# Mutating a minibinder against Nocardia CspD

The starting design is a 94-residue minibinder that lays its fourth helix across the β-sheet of the cold shock domain protein CspD from Nocardia.

Target sequence: MTDGENWVHGTVRWFDTAKGFGFLESPEYPNGVFVEYSSIDSPGFKTLSAGQPVVFTCELRPRGVEATAVRPMALLSTAAA

Starting binder: DNNGEVRLRIPLDKDVAKIITMSRKNYDRMMELQEKKEYKDSAEIANQILAIMAKAAGFKSVKDFVKRIRKLADLPDLPAAEILHFILRLMEEQ

A model of the two together, with the target as the first chain:
């Protein structure tokens, strides 16, 4: 069975806004999931913060597992303005 | 797109094909293990590939090589698999 649209729960291990990339962690992908800012599915904010809860989709690429879409979870994943 | 100067000038910029050649069996095995979700074993092979890279780049240890990469790229302390992922991506972007 293939998981064509399987959103996985995880957290942001690290993300560098200036560089536009980072890594997610999840028990399902313990070697990490690479994420680029272009994969962040969030209005107005294309950044992530370490420890931030997310849901994401991903696929295995030659370099490793890479996110195809990342969504901040509704819980205060962004700081209150 | 290179808006943020993500590219590093590391002696490995020509080495993507060389990495695969030098450790072809290690790379193939790492990917096979990832497809099978055998992530602990895959991470060990990632460390072996990093050791090959470190030796090719003239470093005495994987630790020293990784430390240099982290300093040049301003990266936090990351697991070997994530460091390798970053290096491979950087090398493909030139």
């Amino acid at each position: 069975m293939t998981d064509g649209e399987n959103w996985v729960h995880g957290t942001v291990r690290w993300f560098d806004t200036a560089k536009g990339f980072g890594f997610l962690e999840s028990p399902e992908y313990p070697n990490g999931v690479f994420v680029e800012y272009s994969s962040i599915d969030s209005p107005g904010f294309k950044t992530l913060s370490a420890g931030q809860p997310v849901v994401f989709t991903c696929e295995l690429r030659p370099r490793g597992v890479e996110a195809t879409a990342v969504r901040p979870m509704a819980l205060l994943s962004t700081a209150a303005a | 797109d290179n808006n943020g100067e993500v590219r590093l000038r590391i002696p490995l910029d020509k080495d993507v094909a060389k990495i695969i050649t030098m450790s072809r069996k290690n790379y193939d095995r790492m990917m096979e293990l990832q497809e099978k979700k055998e992530y602990k074993d895959s991470a060990e092979i990632a460390n072996q590939i990093l050791a090959i890279m470190a030796k090719a780049a003239g470093f005495k240890s994987v630790k020293d090589f990784v430390k240099r990469i982290r300093k040049l790229a301003d990266l936090p302390d990351l697991p070997a698999a994530e460091i390798l992922h970053f290096i491979l991506r950087l090398m493909e972007e030139q």

Along that helix, binder Glu82, Arg89 and Glu92 form salt bridges with target Arg13, Glu36 and Arg63, respectively, while binder His85 and Phe86 cover target Phe21, Phe23 and Phe34. The preceding loop rests on target Trp14, and the first helix reaches target Asn31, Leu60 and Pro62. All structures and outcomes here are computed, and none has been checked at the bench.

## D1H

Binder Asp1, at the N-terminus, has no lasting contact with the target. Applied to the starting design, D1H yields a predicted tighter binder, which becomes the incumbent.

His1 makes no lasting contact either, but the pose shifts: binder Leu8 meets target Phe21, and binder Gln34 and Ser42 hydrogen-bond to the target's Arg63 backbone and Asn31. How the terminus causes this is unclear.

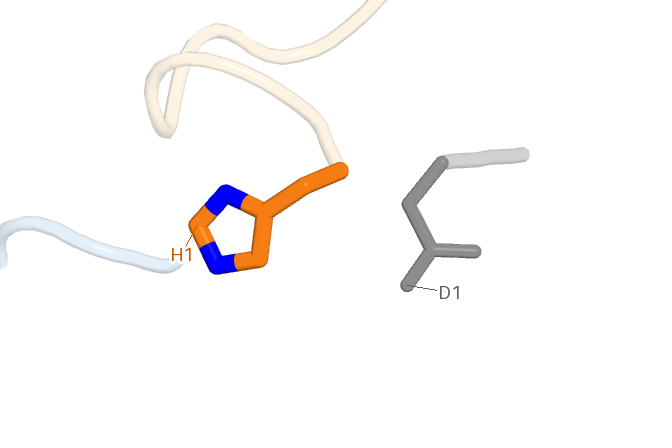
D1H, with the old side chain gray and the new one orange; target residues, otherwise blue, are too distant to appear. Only one of the repeated predictions is pictured each time, with dashes for its possible hydrogen bonds; the description keeps to bonds found in a majority of the models.

## L88V

Binder Leu88, on the fourth helix, lies against target Arg63. The L88V candidate shows a large loss in predicted affinity.

It has no reliable bound pose. Valine is shorter and less comfortable in a helix, so it may both uncover the arginine's aliphatic stem and weaken the helix.

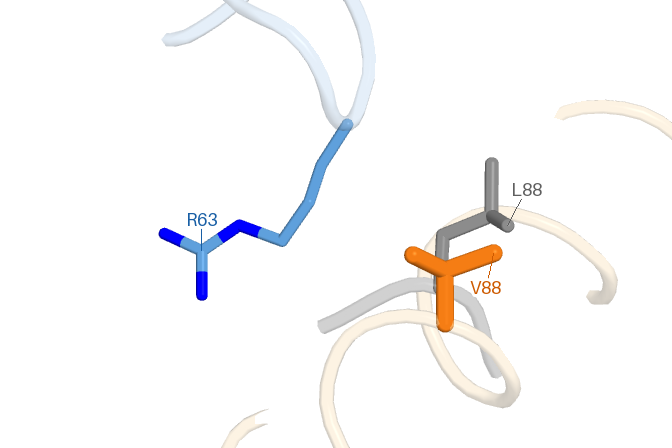
L88V beside target Arg63.

## E82F + R89G

Binder Glu82 pairs with target Arg13 and touches Phe23 and Gly32; binder Arg89 now bridges target Glu36 and Glu66. Carrying E82F + R89G, the modelled complex appears far less stable than the incumbent.

No convincing placement emerges. Lost salt bridges and a glycine within the helix could each contribute.

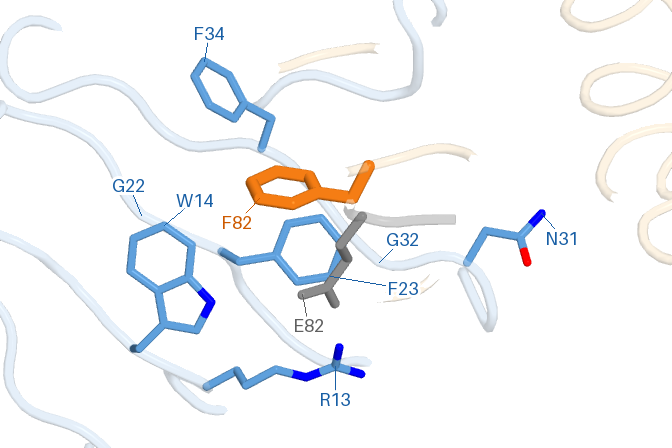
E82F among target residues including Arg13, Phe23 and Gly32.

## E82K + H85Y

Here binder Glu82, the partner of target Arg13, changes along with binder His85, which sits on target Phe23 and Phe34 and hydrogen-bonds to Glu66. With both mutations, the binder is predicted to hold the target much less firmly.

The pose is uncertain. Lysine may repel the arginine and tyrosine may crowd the histidine's site, but this candidate cannot separate the two.

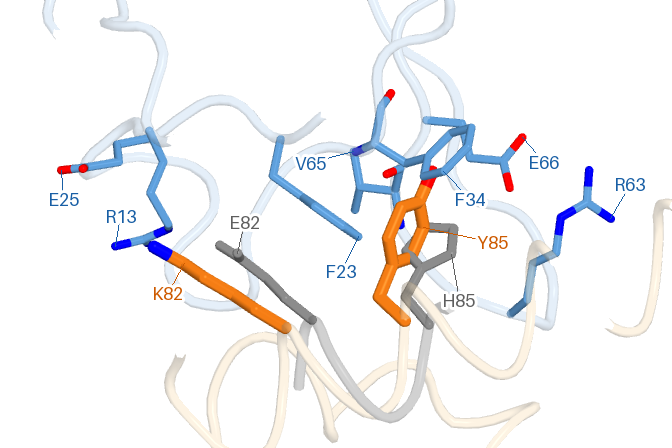
H85Y and E82K laid onto the earlier pose, near target Arg13, Phe23, Phe34 and Glu66.

## K37L + E82A

Binder Lys37, on the first helix, touches target Asn31, while binder Glu82 engages target Arg13. Together, K37L + E82A yield a looser binder in the prediction.

The pose moves, with Leu37 grazing target Leu60 through Pro62. Ala82 keeps only target Phe23, making the missing salt bridge a plausible cause.

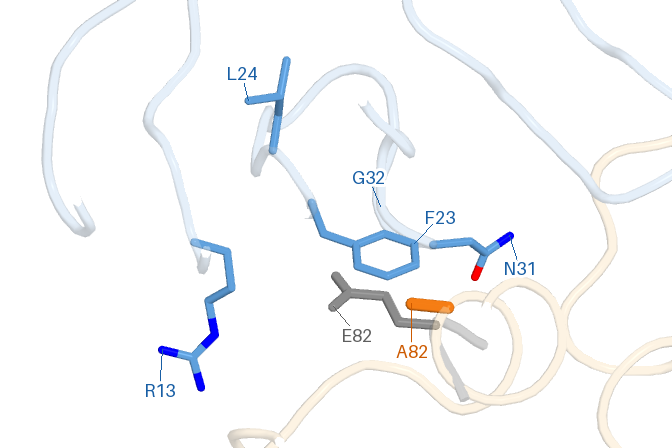
E82A near target Arg13, Phe23 and Asn31.

## D28E + K37L

Binder Lys37, beside target Asn31, again becomes leucine, now with a mutation at binder Asp28, which has no persistent target contact. This candidate shows a gain in computed affinity, and both mutations are carried forward.

Glu28 stays off the interface and Leu37 only brushes it. The binder resettles, however, bringing its Glu38 against target Arg61 and Pro62, and its Asp41 into a hydrogen bond with target Asn31. Neither mutation can be credited alone, though the comparison points to E82A as the previous candidate's liability.

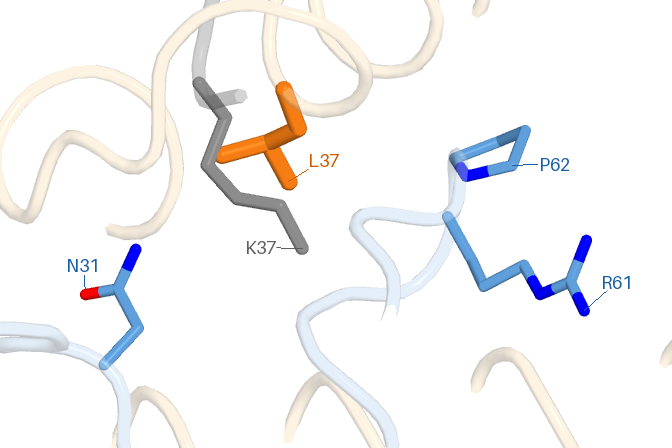
K37L near target Asn31, Arg61 and Pro62, with the old binder laid onto the new pose.

## D74Q + P79W

In the loop before the fourth helix, binder Asp74 skims target Lys19 and binder Pro79 rests on target Arg13. With D74Q + P79W, the complex is predicted to be much less stable.

No dependable pose results. Trading a compact, rigid proline for tryptophan may disturb the loop, although losing the charge near the lysine could also matter.

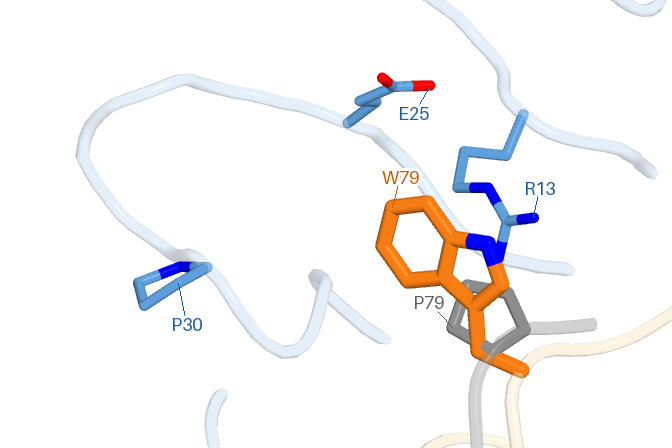
P79W with target Arg13, Glu25 and Pro30.

## M53L

Binder Met53 lies in the second helix and makes no sustained contact with the target. With M53L, the binder is expected to hold the target far more firmly, and this candidate becomes the incumbent.

Leu53 also stays off the target, while binder Leu78 gains contact with target Arg13. That hardly explains so large an effect; leucine may improve the internal packing that supports the binding face.

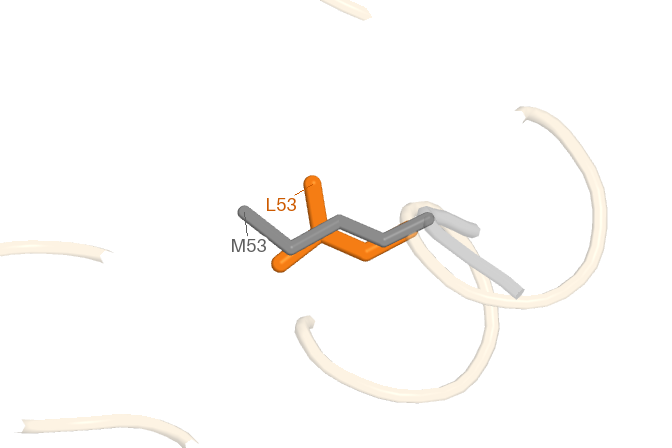
M53L, with no target residue near enough to draw.

## E38K + A81P

Binder Glu38 lies against target Arg61 and Pro62, and binder Ala81 against target Asn31. Applied to the incumbent, E38K + A81P yields a much looser predicted binder.

Lys38 moves to target Leu60 and Pro81 keeps the alanine's contact, but binder Asp41 loses a hydrogen bond to target Asn31. Repulsion from target Arg61 or proline strain in the fourth helix could be responsible.

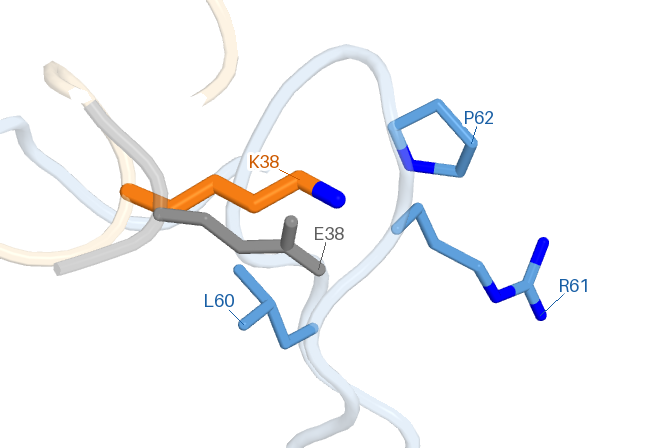
E38K near target Leu60, Arg61 and Pro62, with the old binder superposed on the new pose.

## E38L + L75F

Binder Glu38, next to target Arg61 and Pro62, now changes with binder Leu75, which touches target Trp14 and Lys19. The computed result is a large loss in affinity.

Leu38 finds target Leu60, Pro62 and Gly64 but leaves Arg61, and Phe75 retains only target Trp14. Binder Asp41 again loses its contact with target Tyr29 and a hydrogen bond to Asn31. Glu38 may help position this region, though it is never mutated alone.

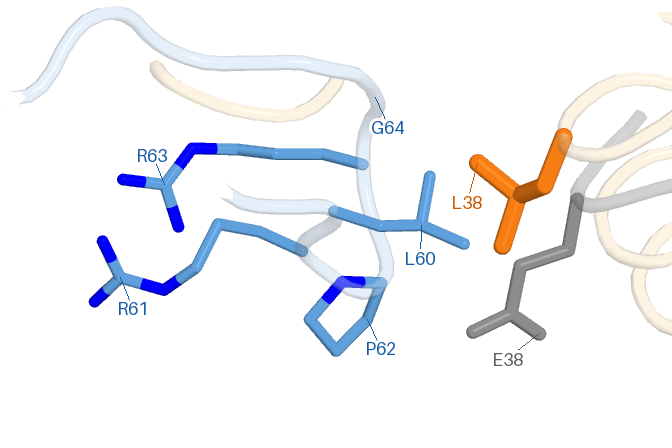
E38L beside target Leu60 through Gly64, with the old binder laid onto the new pose.

## E82S

This mutation isolates binder Glu82, still paired with target Arg13. Carrying E82S, the modelled complex appears less stable than the incumbent.

Ser82 touches target Phe23 and hydrogen-bonds to the backbone of target Asn31, while the neighboring binder loop gains backbone hydrogen bonds. These apparently cannot replace the salt bridge.

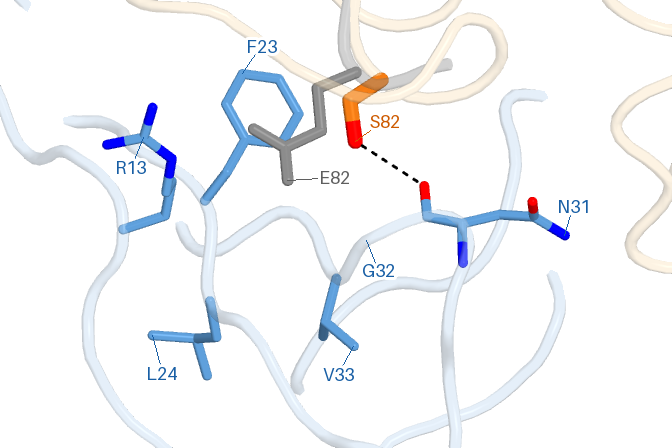
E82S near target Arg13, Phe23 and Asn31.

## E82K

Next, binder Glu82 alone takes a positive charge opposite target Arg13. With E82K, the binder's predicted grip is far weaker.

The bound arrangement is unresolved. The penalty exceeds serine's, as expected if repulsion and extra length add to the loss of the ion pair.

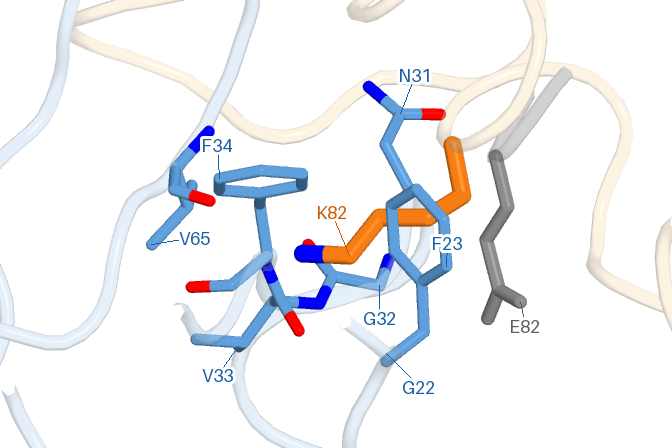
E82K laid onto the earlier pose, near target Phe23, Asn31 and Phe34.

## L37E

Binder Leu37 lightly contacts target Asn31 and Leu60 through Pro62. Introducing L37E yields a binder predicted to be looser.

Glu37 only grazes target Leu60. Binder Tyr39 picks up target Asn31 and Arg63, but binder Glu38 leaves target Arg61 and Pro62, suggesting that position 37 matters through how it seats its neighbors.

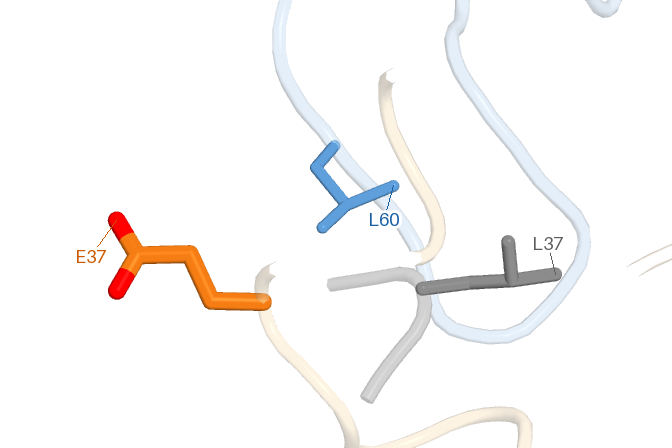
L37E beside target Leu60, with the old binder superposed on the new pose.

## E82R + E92Q

Binder Glu82 and Glu92 form salt bridges with target Arg13 and Arg63, respectively. For E82R + E92Q, computed affinity falls steeply.

No trustworthy pose is found. One charge is reversed and another removed, which presumably breaks both pairs; the share due to Gln92 is unknown.

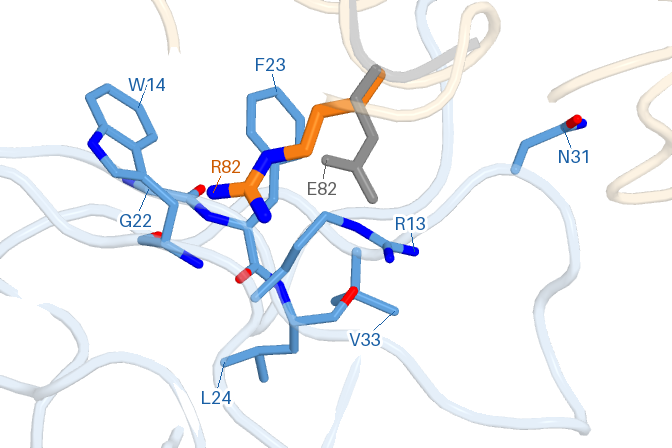
E82R laid onto the earlier pose, near target Arg13, Trp14 and Phe23.

## D41I + H85F

Binder Asp41 hydrogen-bonds to target Asn31, and binder His85 to target Glu66 and the Arg63 backbone. Carrying D41I + H85F, the complex appears far less stable in the model.

Its geometry cannot be assigned with confidence. Neither new side chain can hydrogen-bond, so polar target groups may be left unsatisfied at either site.

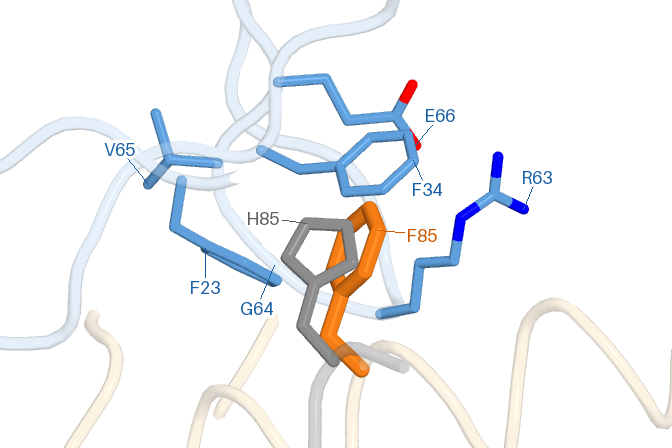
H85F among target Phe23, Phe34 and Arg63 through Glu66.

## D41N

Binder Asp41 touches target Tyr29 and Val65 and hydrogen-bonds to both the backbone and side chain of target Asn31. With D41N, the binder is predicted to hold the target much less firmly.

Asn41 keeps a hydrogen bond to target Asn31 and reaches Leu60, but loses the backbone bond and target Tyr29. Since the side chains are similar in size, the carboxylate's charge or its paired acceptor oxygens probably matter.

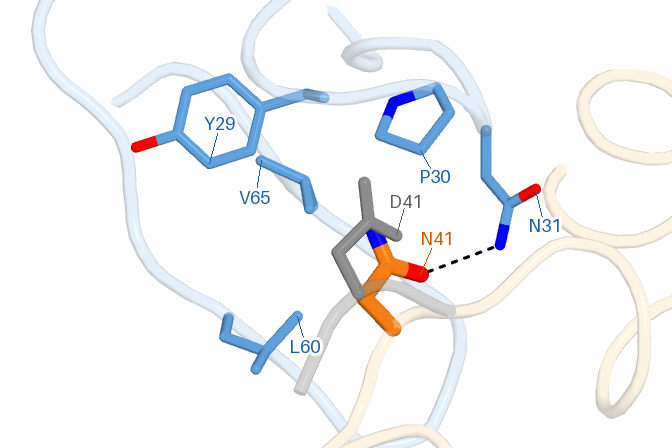
D41N with target Tyr29, Pro30, Asn31, Leu60 and Val65.

## D1H + D28E + K37L + M53L

The best design carries these four mutations and is predicted to bind far better than the start, with a confidently modelled interface.

Final binder: HNNGEVRLRIPLDKDVAKIITMSRKNYERMMELQEKLEYKDSAEIANQILAILAKAAGFKSVKDFVKRIRKLADLPDLPAAEILHFILRLMEEQ

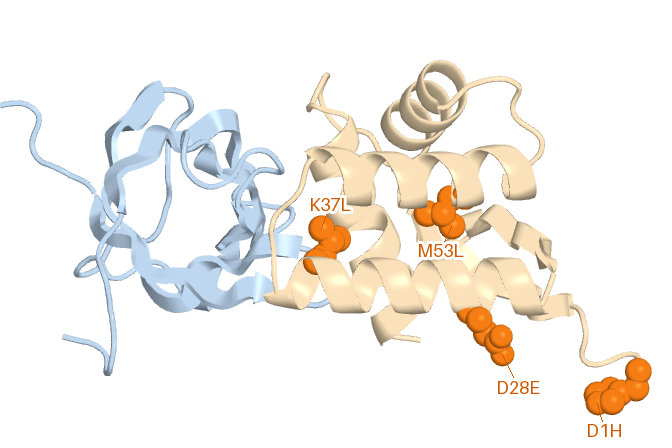
The final complex, with the target pale blue, the binder pale orange and the mutated side chains as orange spheres.

The predictions favor a binder that covers the target's exposed aromatics and satisfies the polar groups around them. The clearest preferences are for carboxylates: binder Glu82 facing target Arg13, and binder Asp41 facing target Asn31. Leucine is also favored over valine at binder position 88, against target Arg63. Paired mutations give weaker support for keeping the binder's hydrogen-bonding His85, its charged Glu38, Arg89 and Glu92, and its nonpolar Leu75 and Pro79 beside target Trp14 and Arg13.

The predictions disfavor neutralizing either key carboxylate and strongly disfavor a positive charge at binder position 82. Less certainly, they argue against larger aromatics at existing contacts, and glycine or proline in the fourth helix. The predicted gains all come from residues at the rim or away from the interface, most strongly binder Leu53, so the favored course is to keep the central contacts and adjust the scaffold that presents them.